# Side chains at a nanobody interface with a NifU domain protein

Our target is a NIF system FeS cluster assembly NifU C-terminal domain-containing protein: MTVSETIIEDALETMRPFLKKDGGDVELVSYENKVVTLKLLGACSTCSISHFTMKAGLEETIKNMLPEVLEVLAVE

Our starting binder is a 116-residue nanobody: QLQLVESGGGLVQAGGSLRLSCTASGSTVIMGWFRQGPGKEREFVAYIIILLDRTYYADSVKGRFTISRDNAKNTLYLQMNSLKSEDTAVYYCAADDPSEHFRWVWGKGTRVTVSS

The predicted pose of the binder on its target:
Amino acid sequence: MTVSETIIEDALETMRPFLKKDGGDVELVSYENKVVTLKLLGACSTCSISHFTMKAGLEETIKNMLPEVLEVLAVE
Amino acid sequence: QLQLVESGGGLVQAGGSLRLSCTASGSTVIMGWFRQGPGKEREFVAYIIILLDRTYYADSVKGRFTISRDNAKNTLYLQMNSLKSEDTAVYYCAADDPSEHFRWVWGKGTRVTVSS
Repeated sequence: MTVSETIIEDALETMRPFLKKDGGDVELVSYENKVVTLKLLGACSTCSISHFTMKAGLEETIKNMLPEVLEVLAVE
Repeated sequence: QLQLVESGGGLVQAGGSLRLSCTASGSTVIMGWFRQGPGKEREFVAYIIILLDRTYYADSVKGRFTISRDNAKNTLYLQMNSLKSEDTAVYYCAADDPSEHFRWVWGKGTRVTVSS
């Protein structure tokens, strides 16, 4: 695992408990060509948090920690 | 609503030292320092992943700057040693806000000027 992938995984790990409180989770699918691909898991059944809102926060964090990242994509 | 207040900027001679502080009004999981020099884009300086107690530094500051945190005071520090003229910048504290779905909050900045 590269240094950049380790940084991404560290960010996801520290955010995951908060996602799980809302019924969600996340996996890192890949980091290639400066594009981070995430898999958003679960559904928030008791809150107004959309898939879009979760992706937005994850993306902002990743880009601030790794400024070279061009894009963060979410897959299902 | 998370707020960040920086302090500790000033004028210092090259080779000198300065410590910046940033007090957070609430909880966060990642905090860091960014800076913007004259005519330059903002760049990261250092950040800490609080729960993992892991720190990361830009190559330009490794060995000279130390990031740390006082959890009881909700305060982030940046100890800057062996300062160089290229360290002249406005330094910003930034953090993610778990209560705002991990949207980031930025302080207003504190100016550091390093004279030769």

The site is mostly helical. It combines the target's nonpolar Met15, Phe18 and Met65 with its polar Thr14, Thr61 and Asn64 and acidic Asp10, Glu13 and Glu60. Numbering runs sequentially along each chain, without an antibody scheme.

However plausible they look, all structures and binding effects here are computed, not measured. Each design is made from the best one so far, called the template.

## I30F

Binder Ile30 rests against target Ala11, Thr14 and Met65. Imagine a design differing only by I30F. How would its affinity compare?

Result: Predicted affinity is lower, so Ile30 stays. No reliable pose emerges, though the ring may simply be too bulky for this spot.

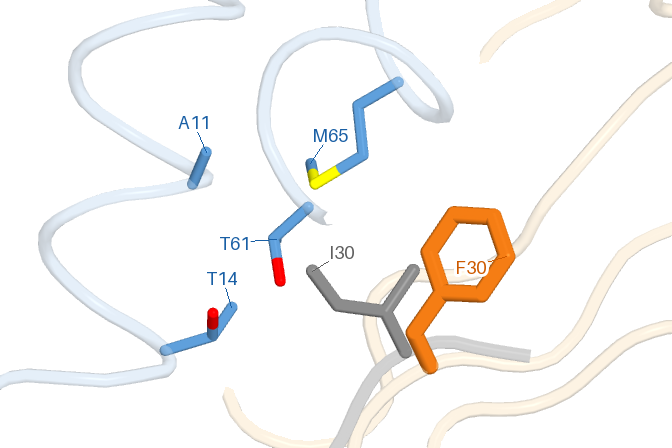
I30F, with the old side chain gray, the new one orange, and target Ala11, Thr14, Thr61 and Met65 blue. These views use one predicted model apiece and draw its polar contacts as dashes; only those that persist from model to model count as bonds in the text.

## D96L

Binder Asp96 only grazes target Thr61. If D96L were the sole difference, would binding remain the same?

Result: No, it is predicted to increase, and this design becomes the template. Leu96 reaches target Met15, and leucine probably suits that greasy neighbour better than a carboxylate, which is costly to strip of water.

Elsewhere, binder Leu52 meets target Glu13 and binder Phe102 meets target Leu19. Binder Ile30 leaves target Ala11, and binder Trp104 loses its backbone hydrogen bond to target Glu60.

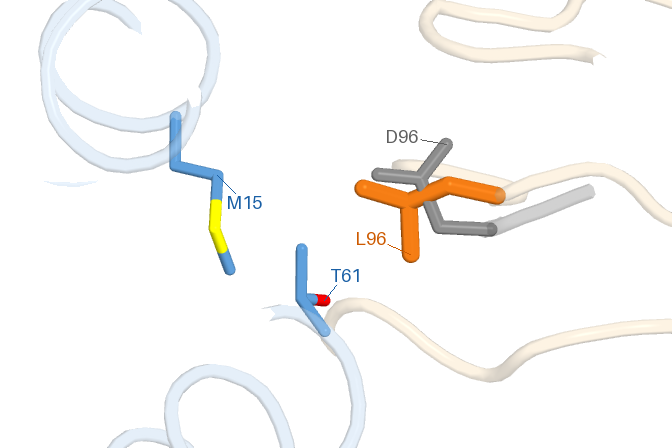
D96L with target Met15 and Thr61.

## Y56H

Binder Tyr56 lies against target Ile7 and Asp10, hydrogen-bonding to the latter. Does Y56H favour or disfavour complex formation?

Result: The prediction disfavours it, and we keep tyrosine. His56 touches only target Ile7, perhaps being too short to reach the acid. Target Thr14 also trades contact with binder Ile49 for binder Val29.

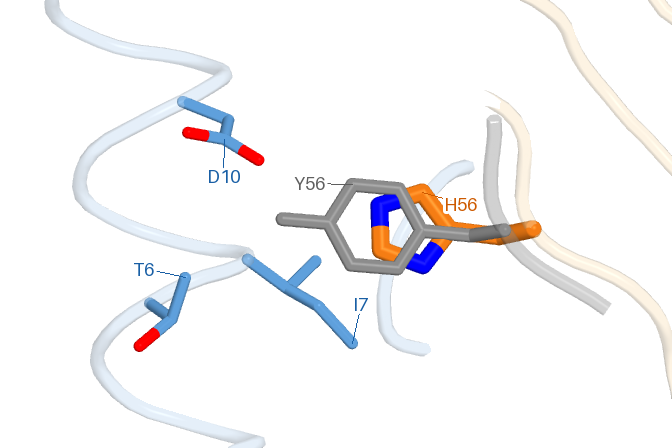
Y56H with target Thr6, Ile7 and Asp10.

## F102N

Binder Phe102 nestles among target Met15, Phe18, Leu19 and Gly57. After F102N, does binding go down?

Result: Yes, predicted binding falls, and the template stands. Asn102 retains only target Met15, although binder Val29 picks up target Thr14. A polar amide seems a poor match for this oily patch.

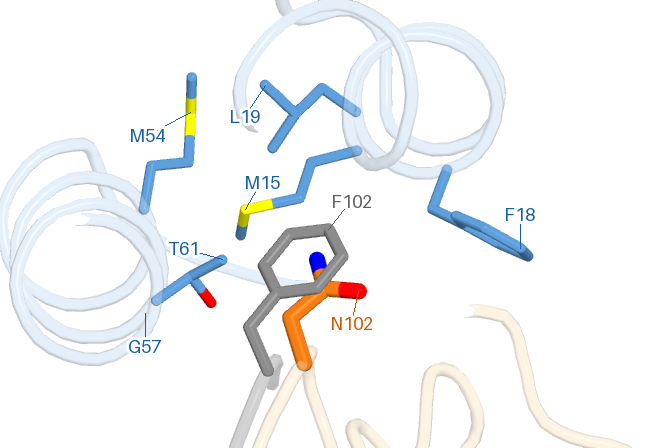
F102N with target residues including Met15, Phe18, Leu19 and Gly57.

## Y56S and F102Y

Binder Tyr56 still contacts target Ile7 and Asp10, and binder Phe102 the patch around target Met15. Picture Y56S and F102Y together. How would affinity compare?

Result: Modelled affinity is lower, so neither swap is kept. Tyr102 preserves the old contacts, adds the target's Ile49 and Met54, and hydrogen-bonds to its Asp22. Binder Val29 gains target Thr14.

However, Ser56 makes no lasting contact, and binder Tyr47 loses its hydrogen bond to target Met65. These losses may outweigh the gains, but we cannot separate the swaps.

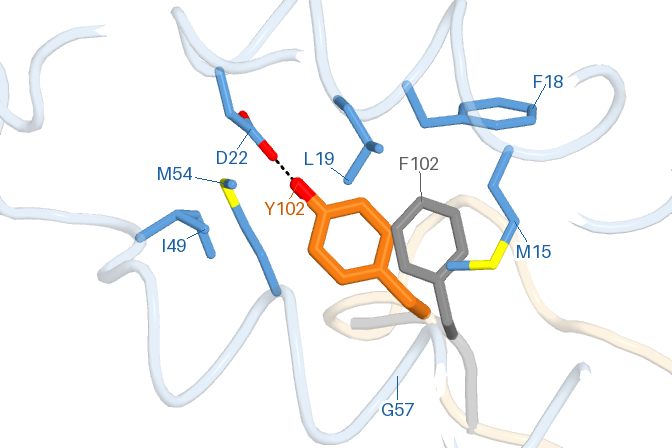
F102Y with target residues including Met15, Phe18, Asp22, Ile49 and Met54.

## I49K

The binder's Ile49 sits against target Asp10, Thr14 and Met65. With I49K alone, would binding stay the same?

Result: No, it is predicted to drop sharply, and the swap is discarded. There is no dependable pose to inspect. Despite the nearby acid, lysine may bury its charge where nonpolar packing is needed.

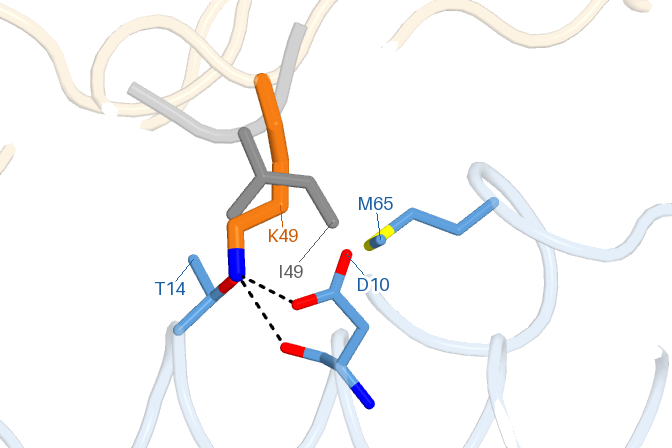
I49K with target Asp10, Thr14 and Met65.

## I49R and W104N

Binder Ile49 has those same neighbours. Binder Trp104 lies across target Glu60, Thr61 and Asn64, hydrogen-bonding to Thr61. Is complex formation favoured by I49R with W104N?

Result: It is strongly disfavoured in the prediction, leaving the template unchanged. The pose is uncertain. Arginine may repeat lysine's problem, and removing the broad indole ring could add to it.

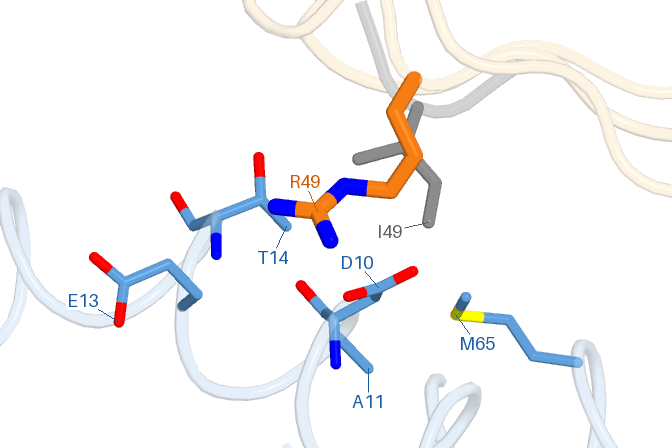
I49R laid onto the template's pose, with target Asp10, Ala11, Glu13, Thr14 and Met65.

## H101Y

Binder His101 leans on target Thr53. Suppose we change only H101Y. Where would affinity land?

Result: Predicted affinity is comparable, and histidine stays. Tyr101 touches the same threonine, so its larger ring apparently adds little.

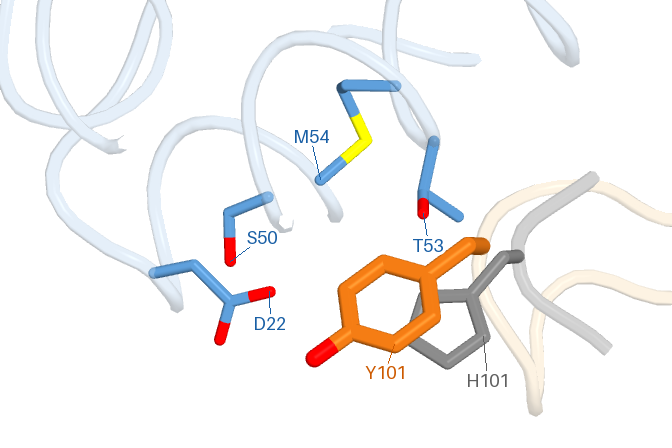
H101Y with target Asp22, Ser50, Thr53 and Met54.

## R54G

Binder Arg54 presses against target Asp10 and forms a salt bridge with it. Would binding be unchanged by R54G?

Result: No, computed binding decreases, so we retain arginine. Gly54 has no stable target contact, and the missing charge pair is the likely cost.

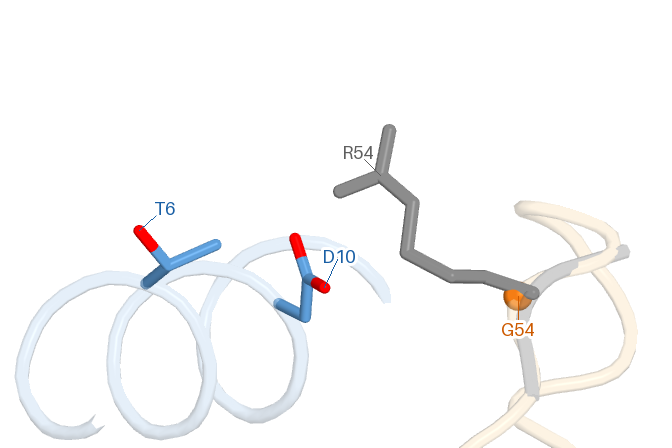
R54G with target Thr6 and Asp10.

## V29T and F102V

Binder Val29 touches target Phe18, while binder Phe102 covers target Met15, Phe18, Leu19 and Gly57. Do V29T and F102V together favour or disfavour the complex?

Result: The prediction favours it, and both swaps enter the template. Thr29 contacts target Thr14 and Phe18 and hydrogen-bonds to the Thr14 backbone. Val102 fits against target Met15, Phe18 and Met54.

Binder Leu96 gains target Thr14 and Phe18, binder Trp104 recovers its backbone bond to target Glu60, and binder His101 slips from target Thr53. The added hydroxyl and repacking around a smaller nonpolar residue may both help, but neither swap is isolated.

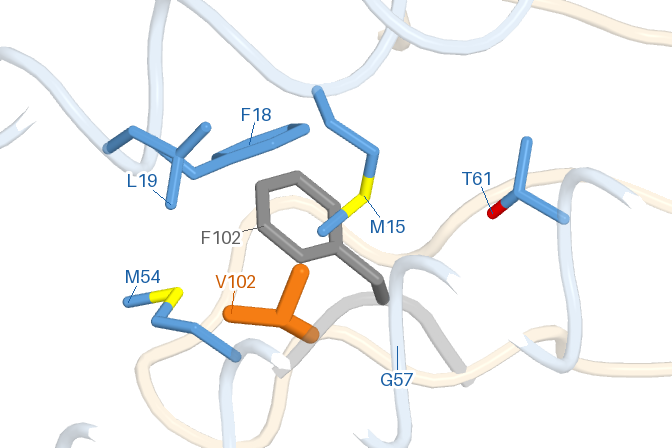
F102V with target residues including Met15, Phe18, Leu19 and Met54.

## L51I

Binder Leu51 has no persistent contact with the target. Does binding fall after L51I?

Result: No, predicted binding rises instead, giving a new template. Ile51 meets target Glu13, while binder Ile49 loses target Thr14. Branching nearer the backbone may position Ile51 against the glutamate's carbon stem.

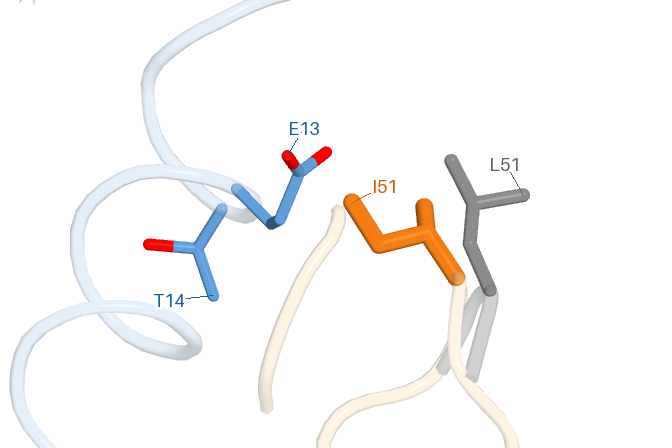
L51I with target Glu13 and Thr14.

## H101Y on the current template

Binder His101 now only brushes target Thr53. Imagine H101Y in this setting. How would affinity compare?

Result: Expected affinity is roughly unchanged, and the swap is left out. Tyr101 also just skims that threonine, suggesting a peripheral position.

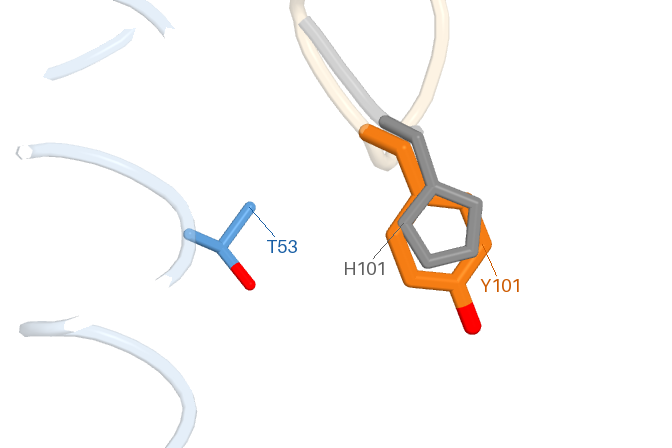
H101Y with target Thr53.

## V102D and W104V

Binder Val102 contacts target Met15, Phe18 and Met54. Binder Trp104 spans target Glu60, Thr61 and Asn64, with hydrogen bonds to Glu60 and Thr61. Would binding hold level with V102D and W104V?

Result: No, the predicted decrease is large, and neither swap carries forward. Without a trustworthy pose, we can only suspect the charge on a nonpolar patch, the lost indole, or both.

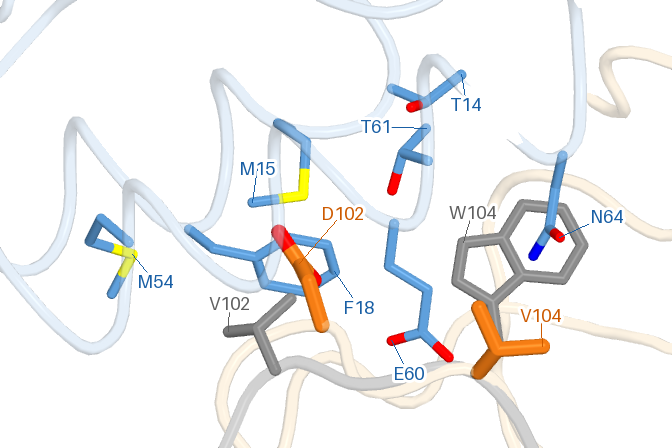
V102D and W104V laid onto the template's pose, with target residues including Met15, Phe18, Glu60 and Thr61.

## I49V

Binder Ile49 now rests on target Asp10 and Met65. Is complex formation favoured or disfavoured by I49V?

Result: Neither, as predicted binding is about the same, and isoleucine remains. Val49 makes only glancing contact with target Asp10, Thr14 and Met65. Compared with lysine, this suggests that staying compact and uncharged matters more here than close packing.

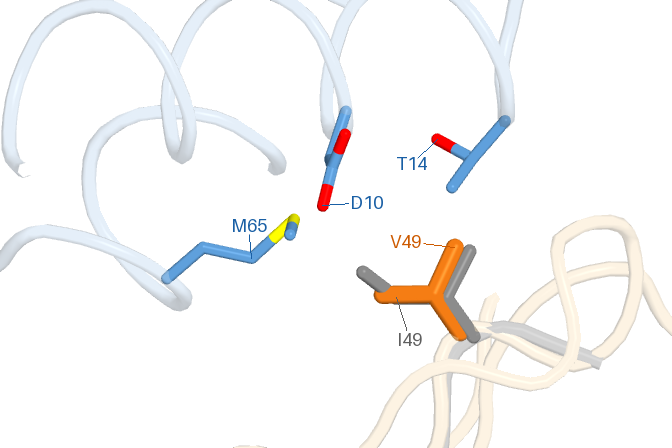
I49V with target Asp10, Thr14 and Met65.

## Y47L

Binder Tyr47 lies against target Met65 and hydrogen-bonds to its backbone. After Y47L, does binding weaken?

Result: Yes, modelled binding goes down, so tyrosine stays. Leu47 still touches target Met65 but lacks the bonding hydroxyl, a likely cause. Binder Phe44 also loses target Pro67, although binder Tyr56 gains packing against target Asp10 and Met65.

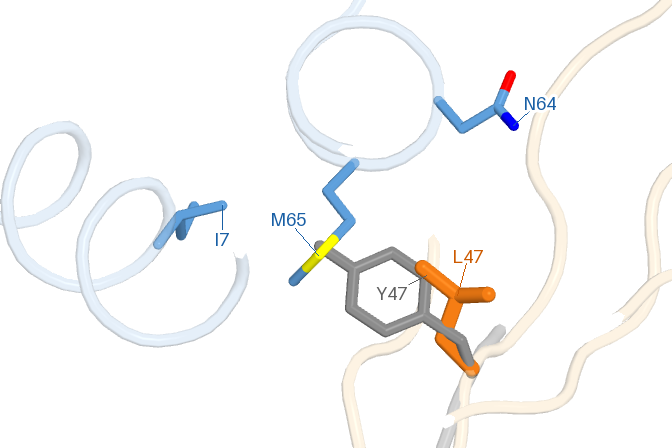
Y47L with target Ile7, Asn64 and Met65.

## P98L and W104Y

Binder Pro98 touches target Phe18, and binder Trp104 keeps its packing and hydrogen bonds around target Glu60, Thr61 and Asn64. Imagine P98L with W104Y. How would affinity compare?

Result: Predicted affinity is far lower, and the template stands. No convincing pose is available to explain why. Losing proline may loosen the binder's loop, and tyrosine may not reproduce tryptophan's fit.

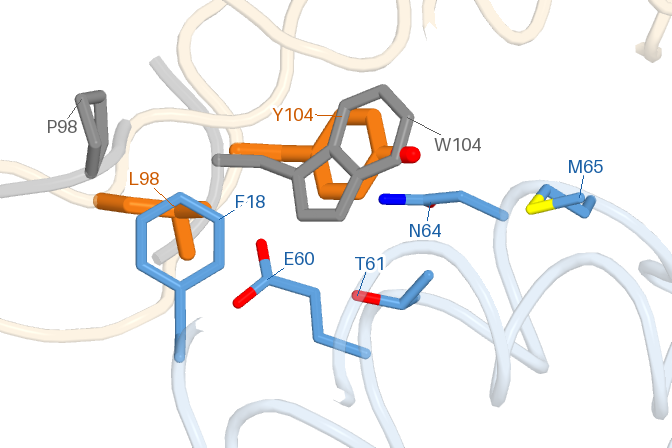
P98L and W104Y laid onto the template's pose, with target Phe18, Glu60, Thr61, Asn64 and Met65.

## The final design: V29T, L51I, D96L and F102V

The best design has a confidently modelled interface and is predicted to bind far better than the start: QLQLVESGGGLVQAGGSLRLSCTASGSTTIMGWFRQGPGKEREFVAYIIIILDRTYYADSVKGRFTISRDNAKNTLYLQMNSLKSEDTAVYYCAALDPSEHVRWVWGKGTRVTVSS

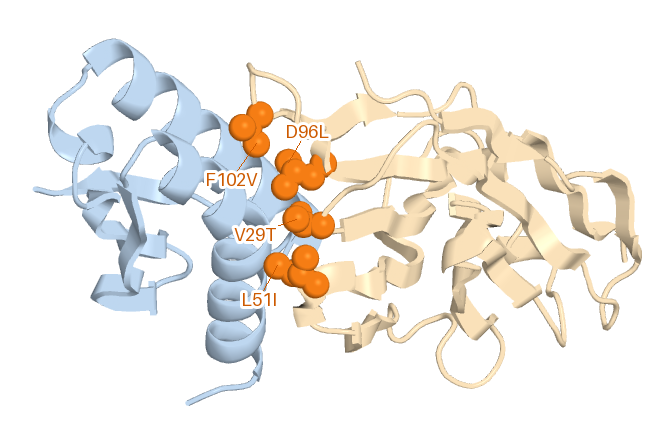
The whole final complex, target pale blue and binder pale orange, with the side chains changed by V29T, L51I, D96L and F102V as orange spheres.

So what does this target want? The predictions favour nonpolar side chains at binder positions 96 and 102, facing target Met15 and Phe18, and isoleucine at binder position 51, beside target Glu13. Near target Met65, they favour compact aliphatic residues at binder positions 30 and 49.

Around this packing, they favour polar groups that reach a partner: binder Arg54 and Tyr56 for target Asp10, and binder Tyr47 for the backbone of target Met65. Binder Thr29 and Val102 are supported as a pair. Binder Trp104 and Pro98 look worth keeping, though neither is changed alone.

The predictions argue against a bulky ring at binder position 30, a long positive side chain at 49, a small polar or acidic one at 102, and shortening the polar side chains at 47, 54 and 56.